# Minibinder swaps against a DUF4440 domain-containing protein

The starting design was an 89-residue minibinder that laid two helices across the strands of its target, a DUF4440 domain-containing protein from Hyphomicrobiales. All structures and effects described here came from computational prediction, not measurement.

Target sequence: MMSERKDAGAEADALLTLLRMQEEELLAADQRASPEKVTELLADDFIEFARSGGIHDRDQTIAALARERTKHVRKASDFRVSLLGEGVALLTYRSTRQSPLDLEEQHSLRSSVWVRVQGRWRMRFPRARRAVSRWW

Starting binder: SPDADAPLTDADIAMIQLLVDAAYEVLFEKGGFLASPEELEEQREDFRAEFEERVDSLKRQGVPVDDEVANRAFDALFEHRRAMLEAQQ

Predicted complex (target, then binder):
């Protein structure tokens, strides 16, 4: 049982652990390819803004992930969580991606807003910015 | 007291999305190149002032901004930016 204290830090640590795990499922190739798993993790009204200028909803995202063929290795680190309001959390982290043919790691600065719906945390929208390999 | 926690509305979520986008643009797209976490910290209030101008613009557009939410979004993304610079050292 988690501590009986009303420590805001302990509650934030538990939420961070949960949201990190859920984000990592979306990064894992076999988990992100599962429509059932992705439906559990994304809010019904999930949206994402593509860099090409399009807007993808949950069903479009599920379909795109199911068609994904490239098996990149994705890692995530430096997770932080901040409560923005009751049942709303901002998760931030660094993501790296490396393919077998590209010796240089690709870094992305990622954030995502998660909302609590019917007792479960679901991603409402993500943001990402590609970083060059030299750490800026 | 009558201050029961109300569920989030679509307007609340839209307001949060706009605030997170504004903070992200100020801290990651406008801010230029910084050499160190110390340089970022020295500019914290300049970045906050720029973000607050974006918040004021949202308010003028009729967005019902919750200032506490705005402050939390800025602080979270500021710390995210600092962590990047620290990793470069």
């Amino acid at each position: 049982m988690m501590s009986e204290r009303k420590d805001a830090g302990a509650e934030a640590d538990a939420l961070l652990t949960l949201l990190r795990m859920q984000e990592e499922e979306l990064l894992a190739a076999d988990q992100r390819a599962s429509p059932e798993k992705v439906t559990e993790l994304l809010a019904d009204d999930f949206i994402e803004f593509a860099r090409s200028g399009g807007i993808h909803d949950r069903d479009q995202t599920i379909a795109a992930l199911a068609r994904e063929r490239t098996k990149h290795v994705r890692k995530a680190s430096d997770f932080r969580v901040s409560l923005l309001g009751e049942g709303v959390a901002l998760l931030t982290y660094r993501s790296t991606r490396q393919s077998p043919l590209d010796l240089e790691e690709q870094h992305s600065l990622r954030s995502s807003v998660w909302v609590r719906v019917q007792g479960r945390w679901r991603m409402r929208f993500p943001r990402a910015r590609r970083a060059v390999s030299r750490w800026w | 007291s009558p201050d029961a926690d109300a569920p989030l509305t679509d307007a609340d979520i839209a307001m949060i999305q706009l605030l997170v986008d504004a903070a992200y643009e100020v801290l990651f797209e406008k801010g230029g190149f910084l050499a160190s976490p110390e340089e970022l910290e020295e500019q914290r209030e300049d970045f906050r002032a720029e973000f607050e101008e974006r918040v004021d613009s949202l308010k003028r557009q009729g967005v019902p901004v919750d200032d506490e939410v705005a402050n939390r979004a800025f602080d979270a993304l500021f710390e995210h930016r600092r962590a990047m610079l620290e990793a470069q050292q």

Residues belong to the binder unless marked as the target's. On helix 1, Ile13, Gln17 and Tyr24 lay along target Arg124, Phe125, Arg127 and Arg129, and Asp21 formed a salt bridge with target Arg127. Helix 3 ran from target Leu84 past Leu90 and Thr92 to Leu109, while the binder's N-terminal loop rested on target Val88.

Round 1. In our computational screen, p.Gln17Lys/p.Asp21Pro was predicted to weaken binding, and the starting design remained the current lead. Gln17 had rested on target Phe125, and Asp21 had paired with target Arg127. The variant could not be placed reliably. Proline may have distorted helix 1, and trading an acid away while adding lysine probably suited the nearby arginines poorly.

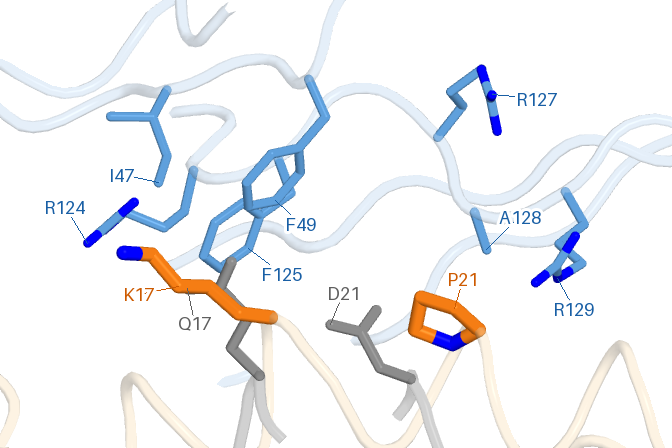
The p.Gln17Lys/p.Asp21Pro swaps near target Phe125 and Arg127, with old side chains gray, new ones orange and target residues blue. In every panel, a dashed line is a polar contact in that particular model; the text counts only contacts that most of the models share.

Round 2. The p.Ala73Ile/p.Met84Glu variant was scored against the current lead, and its predicted binding was judged far better, so both swaps were kept. On helix 3, Ala73 had only grazed target Leu84, whereas isoleucine settled against it. Glu84 retained methionine's contact with target Leu109, lost target Trp136 and formed a salt bridge with target Arg129. Fuller hydrophobic packing and charge pairing could each have helped.

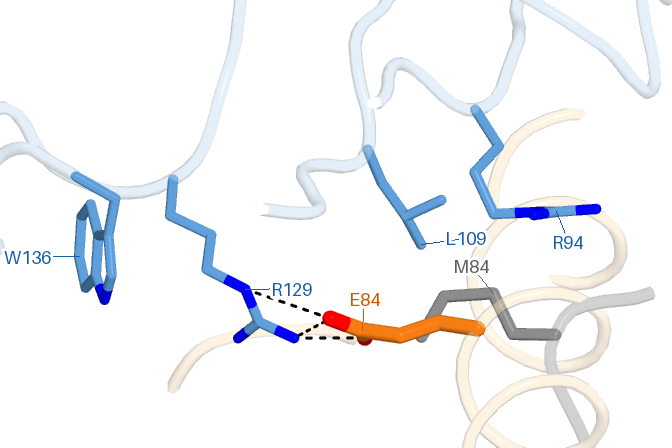
The p.Met84Glu swap with target Arg94, Leu109, Arg129 and Trp136.

Round 3. Carrying p.Ile13Gln/p.Phe28Gln/p.His80Phe, the binder was expected to attach far less firmly, and the swaps were dropped. Ile13 had leaned on target Arg124, and Phe28's backbone had hydrogen-bonded to target Arg129. His80 had nestled against target Thr92, Tyr93 and Leu109, bonding to the backbone of target Arg110. No dependable pose emerged. Phenylalanine lacks histidine's hydrogen-bonding nitrogens, and the glutamines removed hydrophobic surface, so several causes were plausible.

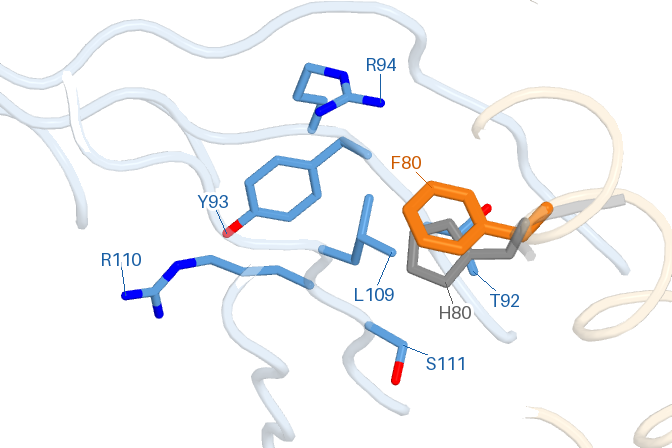
The p.His80Phe swap with target Thr92, Tyr93, Leu109 and Arg110.

Round 4. With p.Phe28Tyr/p.Arg81Asp in the binder, predicted affinity roughly held, and the current lead stayed. Tyr28 lay against target Arg129, where Phe28 had made a backbone hydrogen bond. Asp81 turned a like-charge approach to that arginine into a salt bridge. However, the binder shifted and Arg72 came off target Leu84, which may have offset the improved charge pairing.

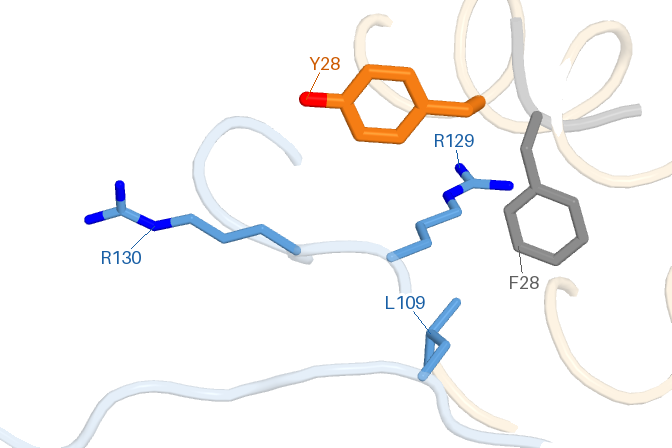
The p.Phe28Tyr swap with target Leu109, Arg129 and Arg130.

Round 5. The p.Leu8Val variant was set against the current lead, and its computed binding was superior, so it took over. In the N-terminal loop, leucine had touched target Val88 and Val115, while the shorter valine touched only target Val88. The contacts did not explain the gain.

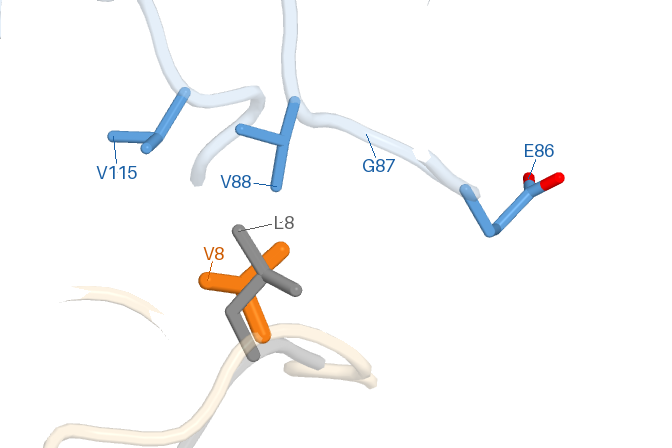
The p.Leu8Val swap with target Val88 and Val115.

Round 6. The screen predicted that p.Gln17Met/p.Tyr24His/p.Lys30Arg would weaken binding, and it was set aside. Met17 kept target Phe125 and added target Ile47, while neither residue at position 30 held a lasting contact. His24 preserved tyrosine's hydrogen bond to target Ser111 and its contact with target Arg127, but lost the bond to that arginine's backbone and the packing against target Ala128 and Arg129. The smaller ring's shorter reach was a possible cause.

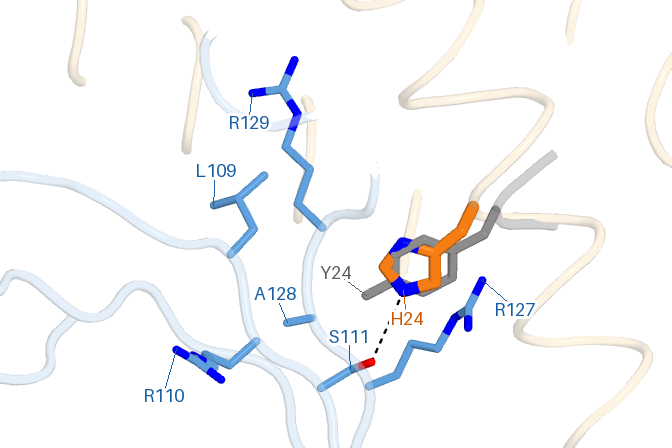
The p.Tyr24His swap with target Ser111, Arg127, Ala128 and Arg129.

Round 7. Scored against the current lead, p.Phe28Trp/p.Ile73His/p.Leu77Pro was judged far worse in predicted binding and was discarded. The binder adopted a different pose. Trp28 kept target Leu109 but exchanged target Arg129 for Arg130, Ala131 and Trp135. His73 only skimmed target Leu84, where isoleucine had sat snugly, and Pro77 lost leucine's hold on target Leu90. A polar ring and a helix-breaking proline probably undermined helix 3's hydrophobic face.

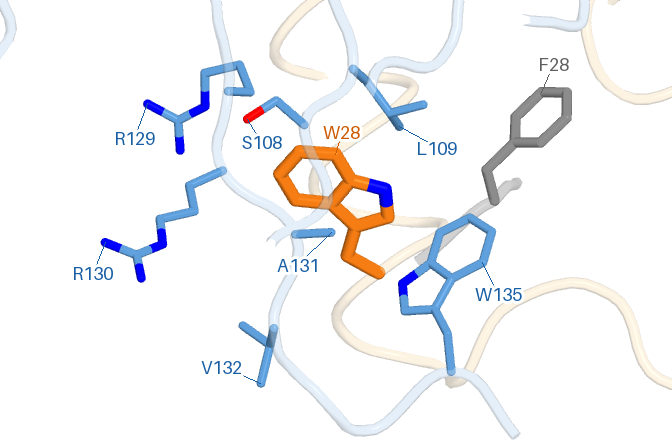
The p.Phe28Trp swap near target Leu109, Arg129 and Trp135, with the old binder overlaid on the new pose.

Round 8. Carrying p.Val8Leu/p.Lys30Arg, the binder was predicted to attach less firmly, so the current lead stood. Leu8 met target Val88 just as valine had, and Arg30, like lysine, found no stable partner. Target Phe125 lost Ile13 and gained Val20. These contacts offered little explanation, but the result agreed with round 5's preference for valine.

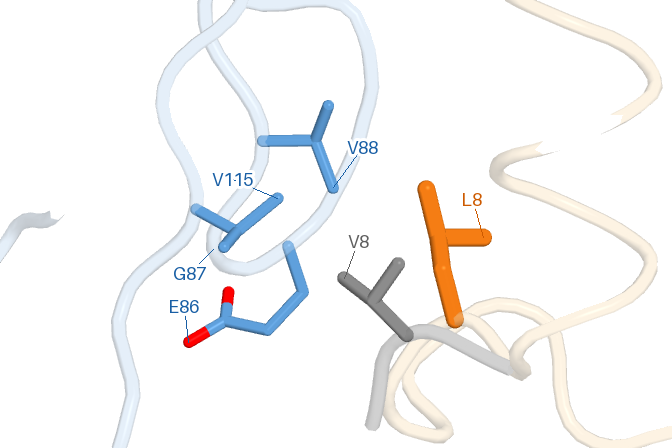
The p.Val8Leu swap with target Val88 and Val115.

Round 9. When p.Lys30Arg went in alone, computed affinity stayed about level, and the swap was not kept. Neither basic side chain engaged the target steadily, although Ala4's backbone gained a hydrogen bond to target Arg116. This suggested that the other swaps had caused the losses in rounds 6 and 8.

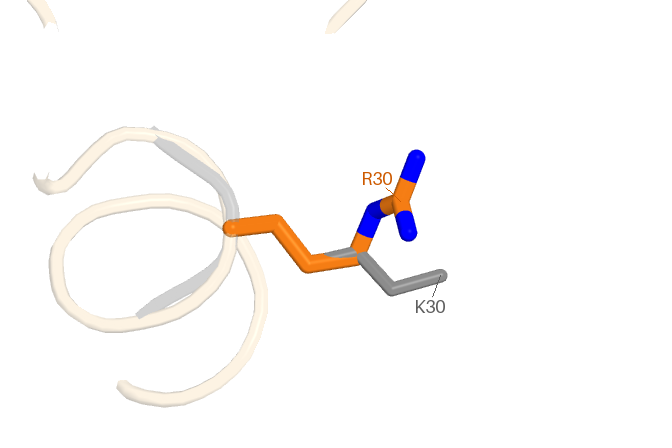
The p.Lys30Arg swap, with no target residue near enough to draw.

Round 10. Set against the current lead, p.Val8Leu/p.Tyr24His showed inferior predicted binding and was dropped. Position 8 still touched target Val88. His24 again kept the bond to target Ser111 but lost target Ala128, Arg129 and the Arg127 backbone. Elsewhere, Gln17 reached target Phe49, while Ile16 and Val20 left target Leu84 and Arg127, respectively. Since leucine at position 8 was already disfavored, histidine's share remained uncertain.

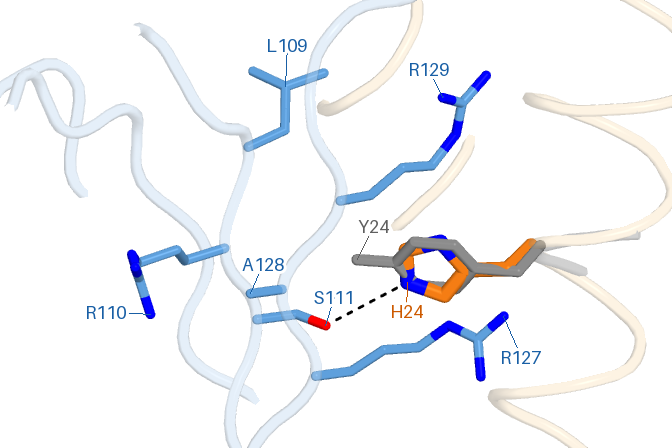
The p.Tyr24His swap with target Leu109, Ser111, Arg127 and Arg129.

Round 11. In the screen, p.Ile13Val was predicted to leave binding essentially unchanged, and isoleucine stayed. Both side chains lay against target Arg124 and Phe125, so isoleucine's extra carbon seemed to add little.

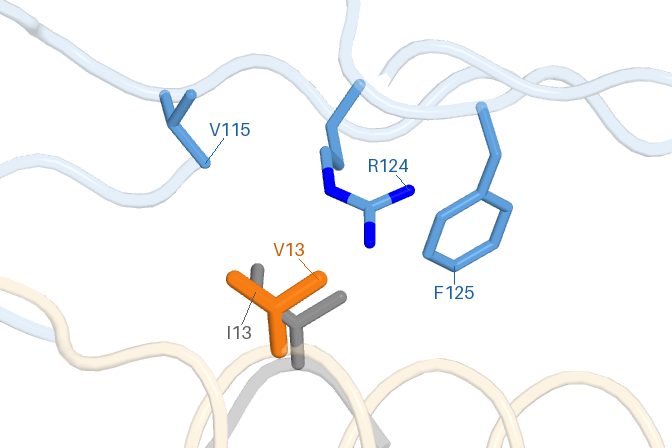
The p.Ile13Val swap with target Val115, Arg124 and Phe125.

Round 12. The p.Ile13Leu variant was judged about equivalent to the current lead in modelled binding and was not adopted. Leucine kept target Arg124 but traded target Phe125 for Val115. This site appeared to accept aliphatic side chains of several shapes.

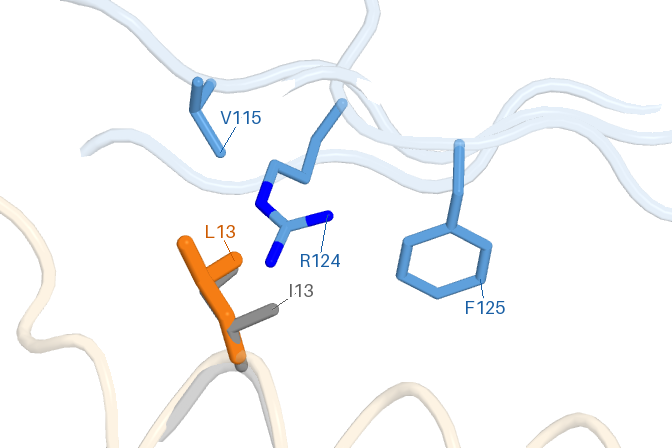
The p.Ile13Leu swap with target Val115, Arg124 and Phe125.

Round 13. Carrying p.Val69Tyr, the binder was expected to attach about as firmly, and valine was retained. The ring rested on target Leu84, as valine had, and reached no new partner. Arg72 moved its hydrogen bond from the backbone of target Leu83 to that of target Leu84, while Ile16 and Tyr24 lost some contact. The extra bulk was apparently tolerated without benefit.

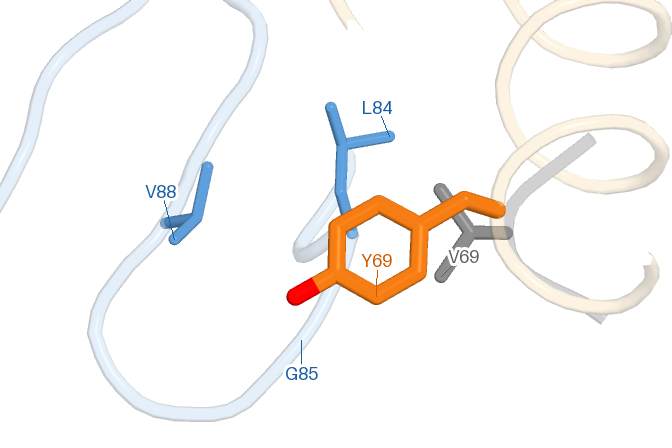
The p.Val69Tyr swap with target Leu84, Gly85 and Val88.

Round 14. With p.Pro2Ala/p.Tyr24Ala/p.Glu79Ala, predicted affinity fell sharply, and the current lead remained. Position 2 had no persistent contact either way. Ala24 lost tyrosine's hydrogen bonds and broad packing, merely brushing target Arg129. Ala79 lost the salt bridge and most of the contact with target Arg80, and the pose shifted. Removing the tyrosine ring was the likeliest cause, though it was not tested alone.

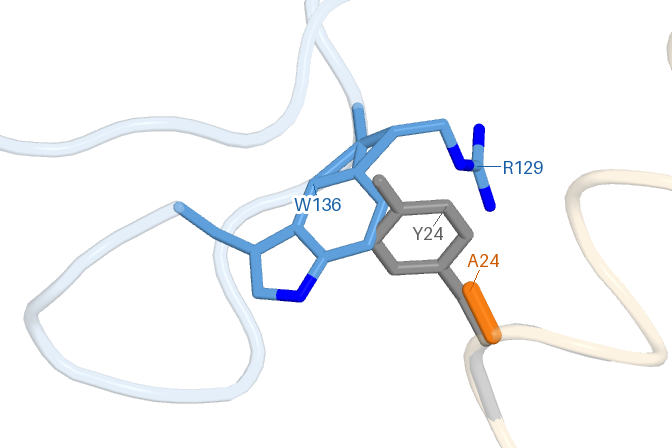
The p.Tyr24Ala swap near target Arg129 and Trp136, with the old binder overlaid on the new pose.

Round 15. When p.Arg72Tyr/p.Ala76Met was set against the current lead, its computed binding was far inferior, and it was rejected. Arg72 had lain on target Leu84 and bonded to the backbone of target Leu83, while Ala76 had sat lightly beside target Ser82 and Leu90. The variant's placement was too uncertain to read. Methionine may have crowded a tight spot, or tyrosine may have failed to replace arginine's hydrogen bond.

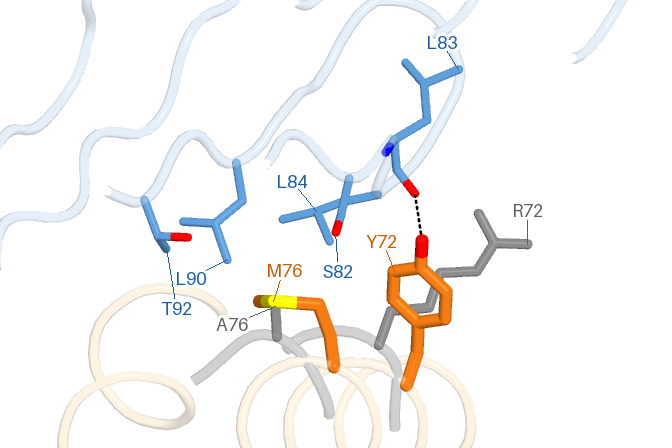
The p.Arg72Tyr/p.Ala76Met swaps with target Ser82, Leu83, Leu84 and Leu90.

Round 16. The screen predicted weaker binding for p.Pro7Glu/p.Leu77Met/p.Arg81Gln, which was not carried forward. Glu7 lost proline's contact with target Glu86, perhaps through charge repulsion. Met77 only grazed target Leu90, Thr92 and Ser111, where leucine had sat firmly on target Leu90. Gln81 removed a like charge near target Arg129, but Glu84's salt bridge moved from that residue to target Arg94. Looser packing may have outweighed any electrostatic relief.

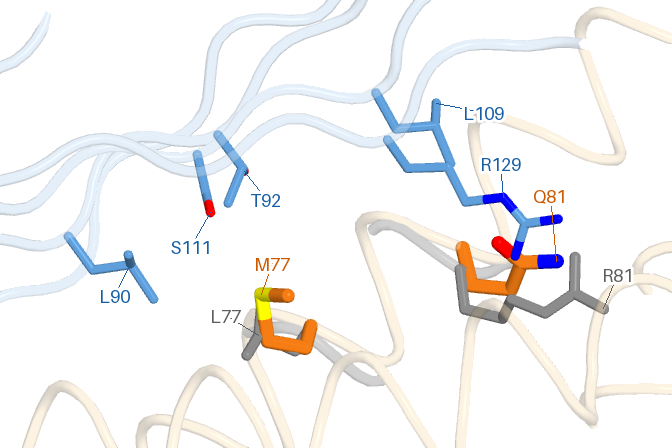
The p.Leu77Met/p.Arg81Gln swaps with target Leu90, Thr92, Leu109 and Arg129.

Round 17. The p.Glu29Ile/p.Leu77Phe/p.Glu79Gln variant was scored against the current lead and judged better in predicted binding, so it took over. Glu29 had hardly reached target Arg127 and Arg130, whereas Ile29 met target Val132. Phe77 left target Leu90 for Thr92 and Leu109, and Gln79 stayed against target Arg80 without the salt bridge. The pose shifted, bringing the N-terminal loop onto target Arg116 and Val117 and costing Tyr24 its bond to target Ser111. New hydrophobic and loop contacts probably outweighed the losses, but no single swap could be credited.

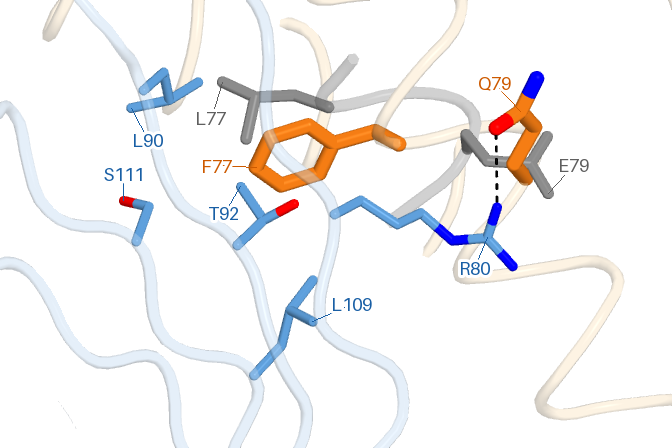
The p.Leu77Phe/p.Glu79Gln swaps with target Arg80, Leu90, Thr92 and Leu109.

The best design overall came from round 17 and carried p.Leu8Val/p.Glu29Ile/p.Ala73Ile/p.Leu77Phe/p.Glu79Gln/p.Met84Glu. Its interface was confidently modelled, and its predicted binding was far better than the starting design's.

Final binder: SPDADAPVTDADIAMIQLLVDAAYEVLFIKGGFLASPEELEEQREDFRAEFEERVDSLKRQGVPVDDEVANRIFDAFFQHRRAELEAQQ

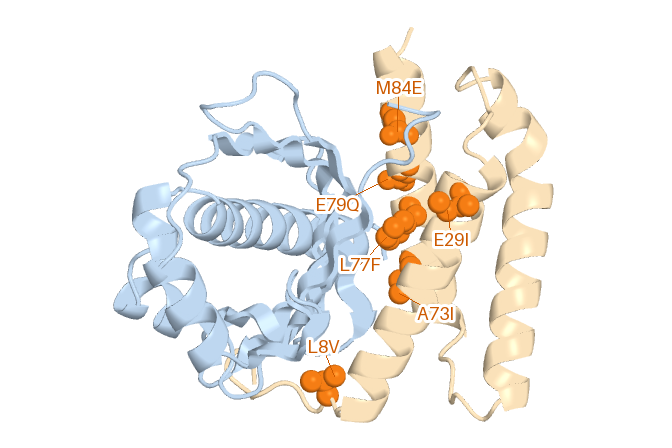
The final complex, with the target pale blue, the binder pale orange and side chains that differ from the start as orange spheres.

The predictions favored hydrophobic cover for the target's strands: Ile73 and Val69 on target Leu84, Phe77 on target Thr92 and Leu109, and Ile29 beside them on target Val132. Valine was preferred to leucine at position 8, and isoleucine, valine or leucine served at position 13. The best design retained Tyr24 against target Leu109 and Arg129, and hydrogen-bonding side chains at Arg72 and His80.

Acids appeared to suit the target's arginines, with Asp10 finally pairing with target Arg124 and Asp21 with target Arg127 and Arg129. Salt bridges were no guarantee, however: Glu84's did not persist in the final pose, and Glu79's proved dispensable. On evidence from combined swaps, the predictions argued against proline within the contacting helices, a smaller side chain at position 24, histidine at 73, and tyrosine at 72 together with methionine at 76.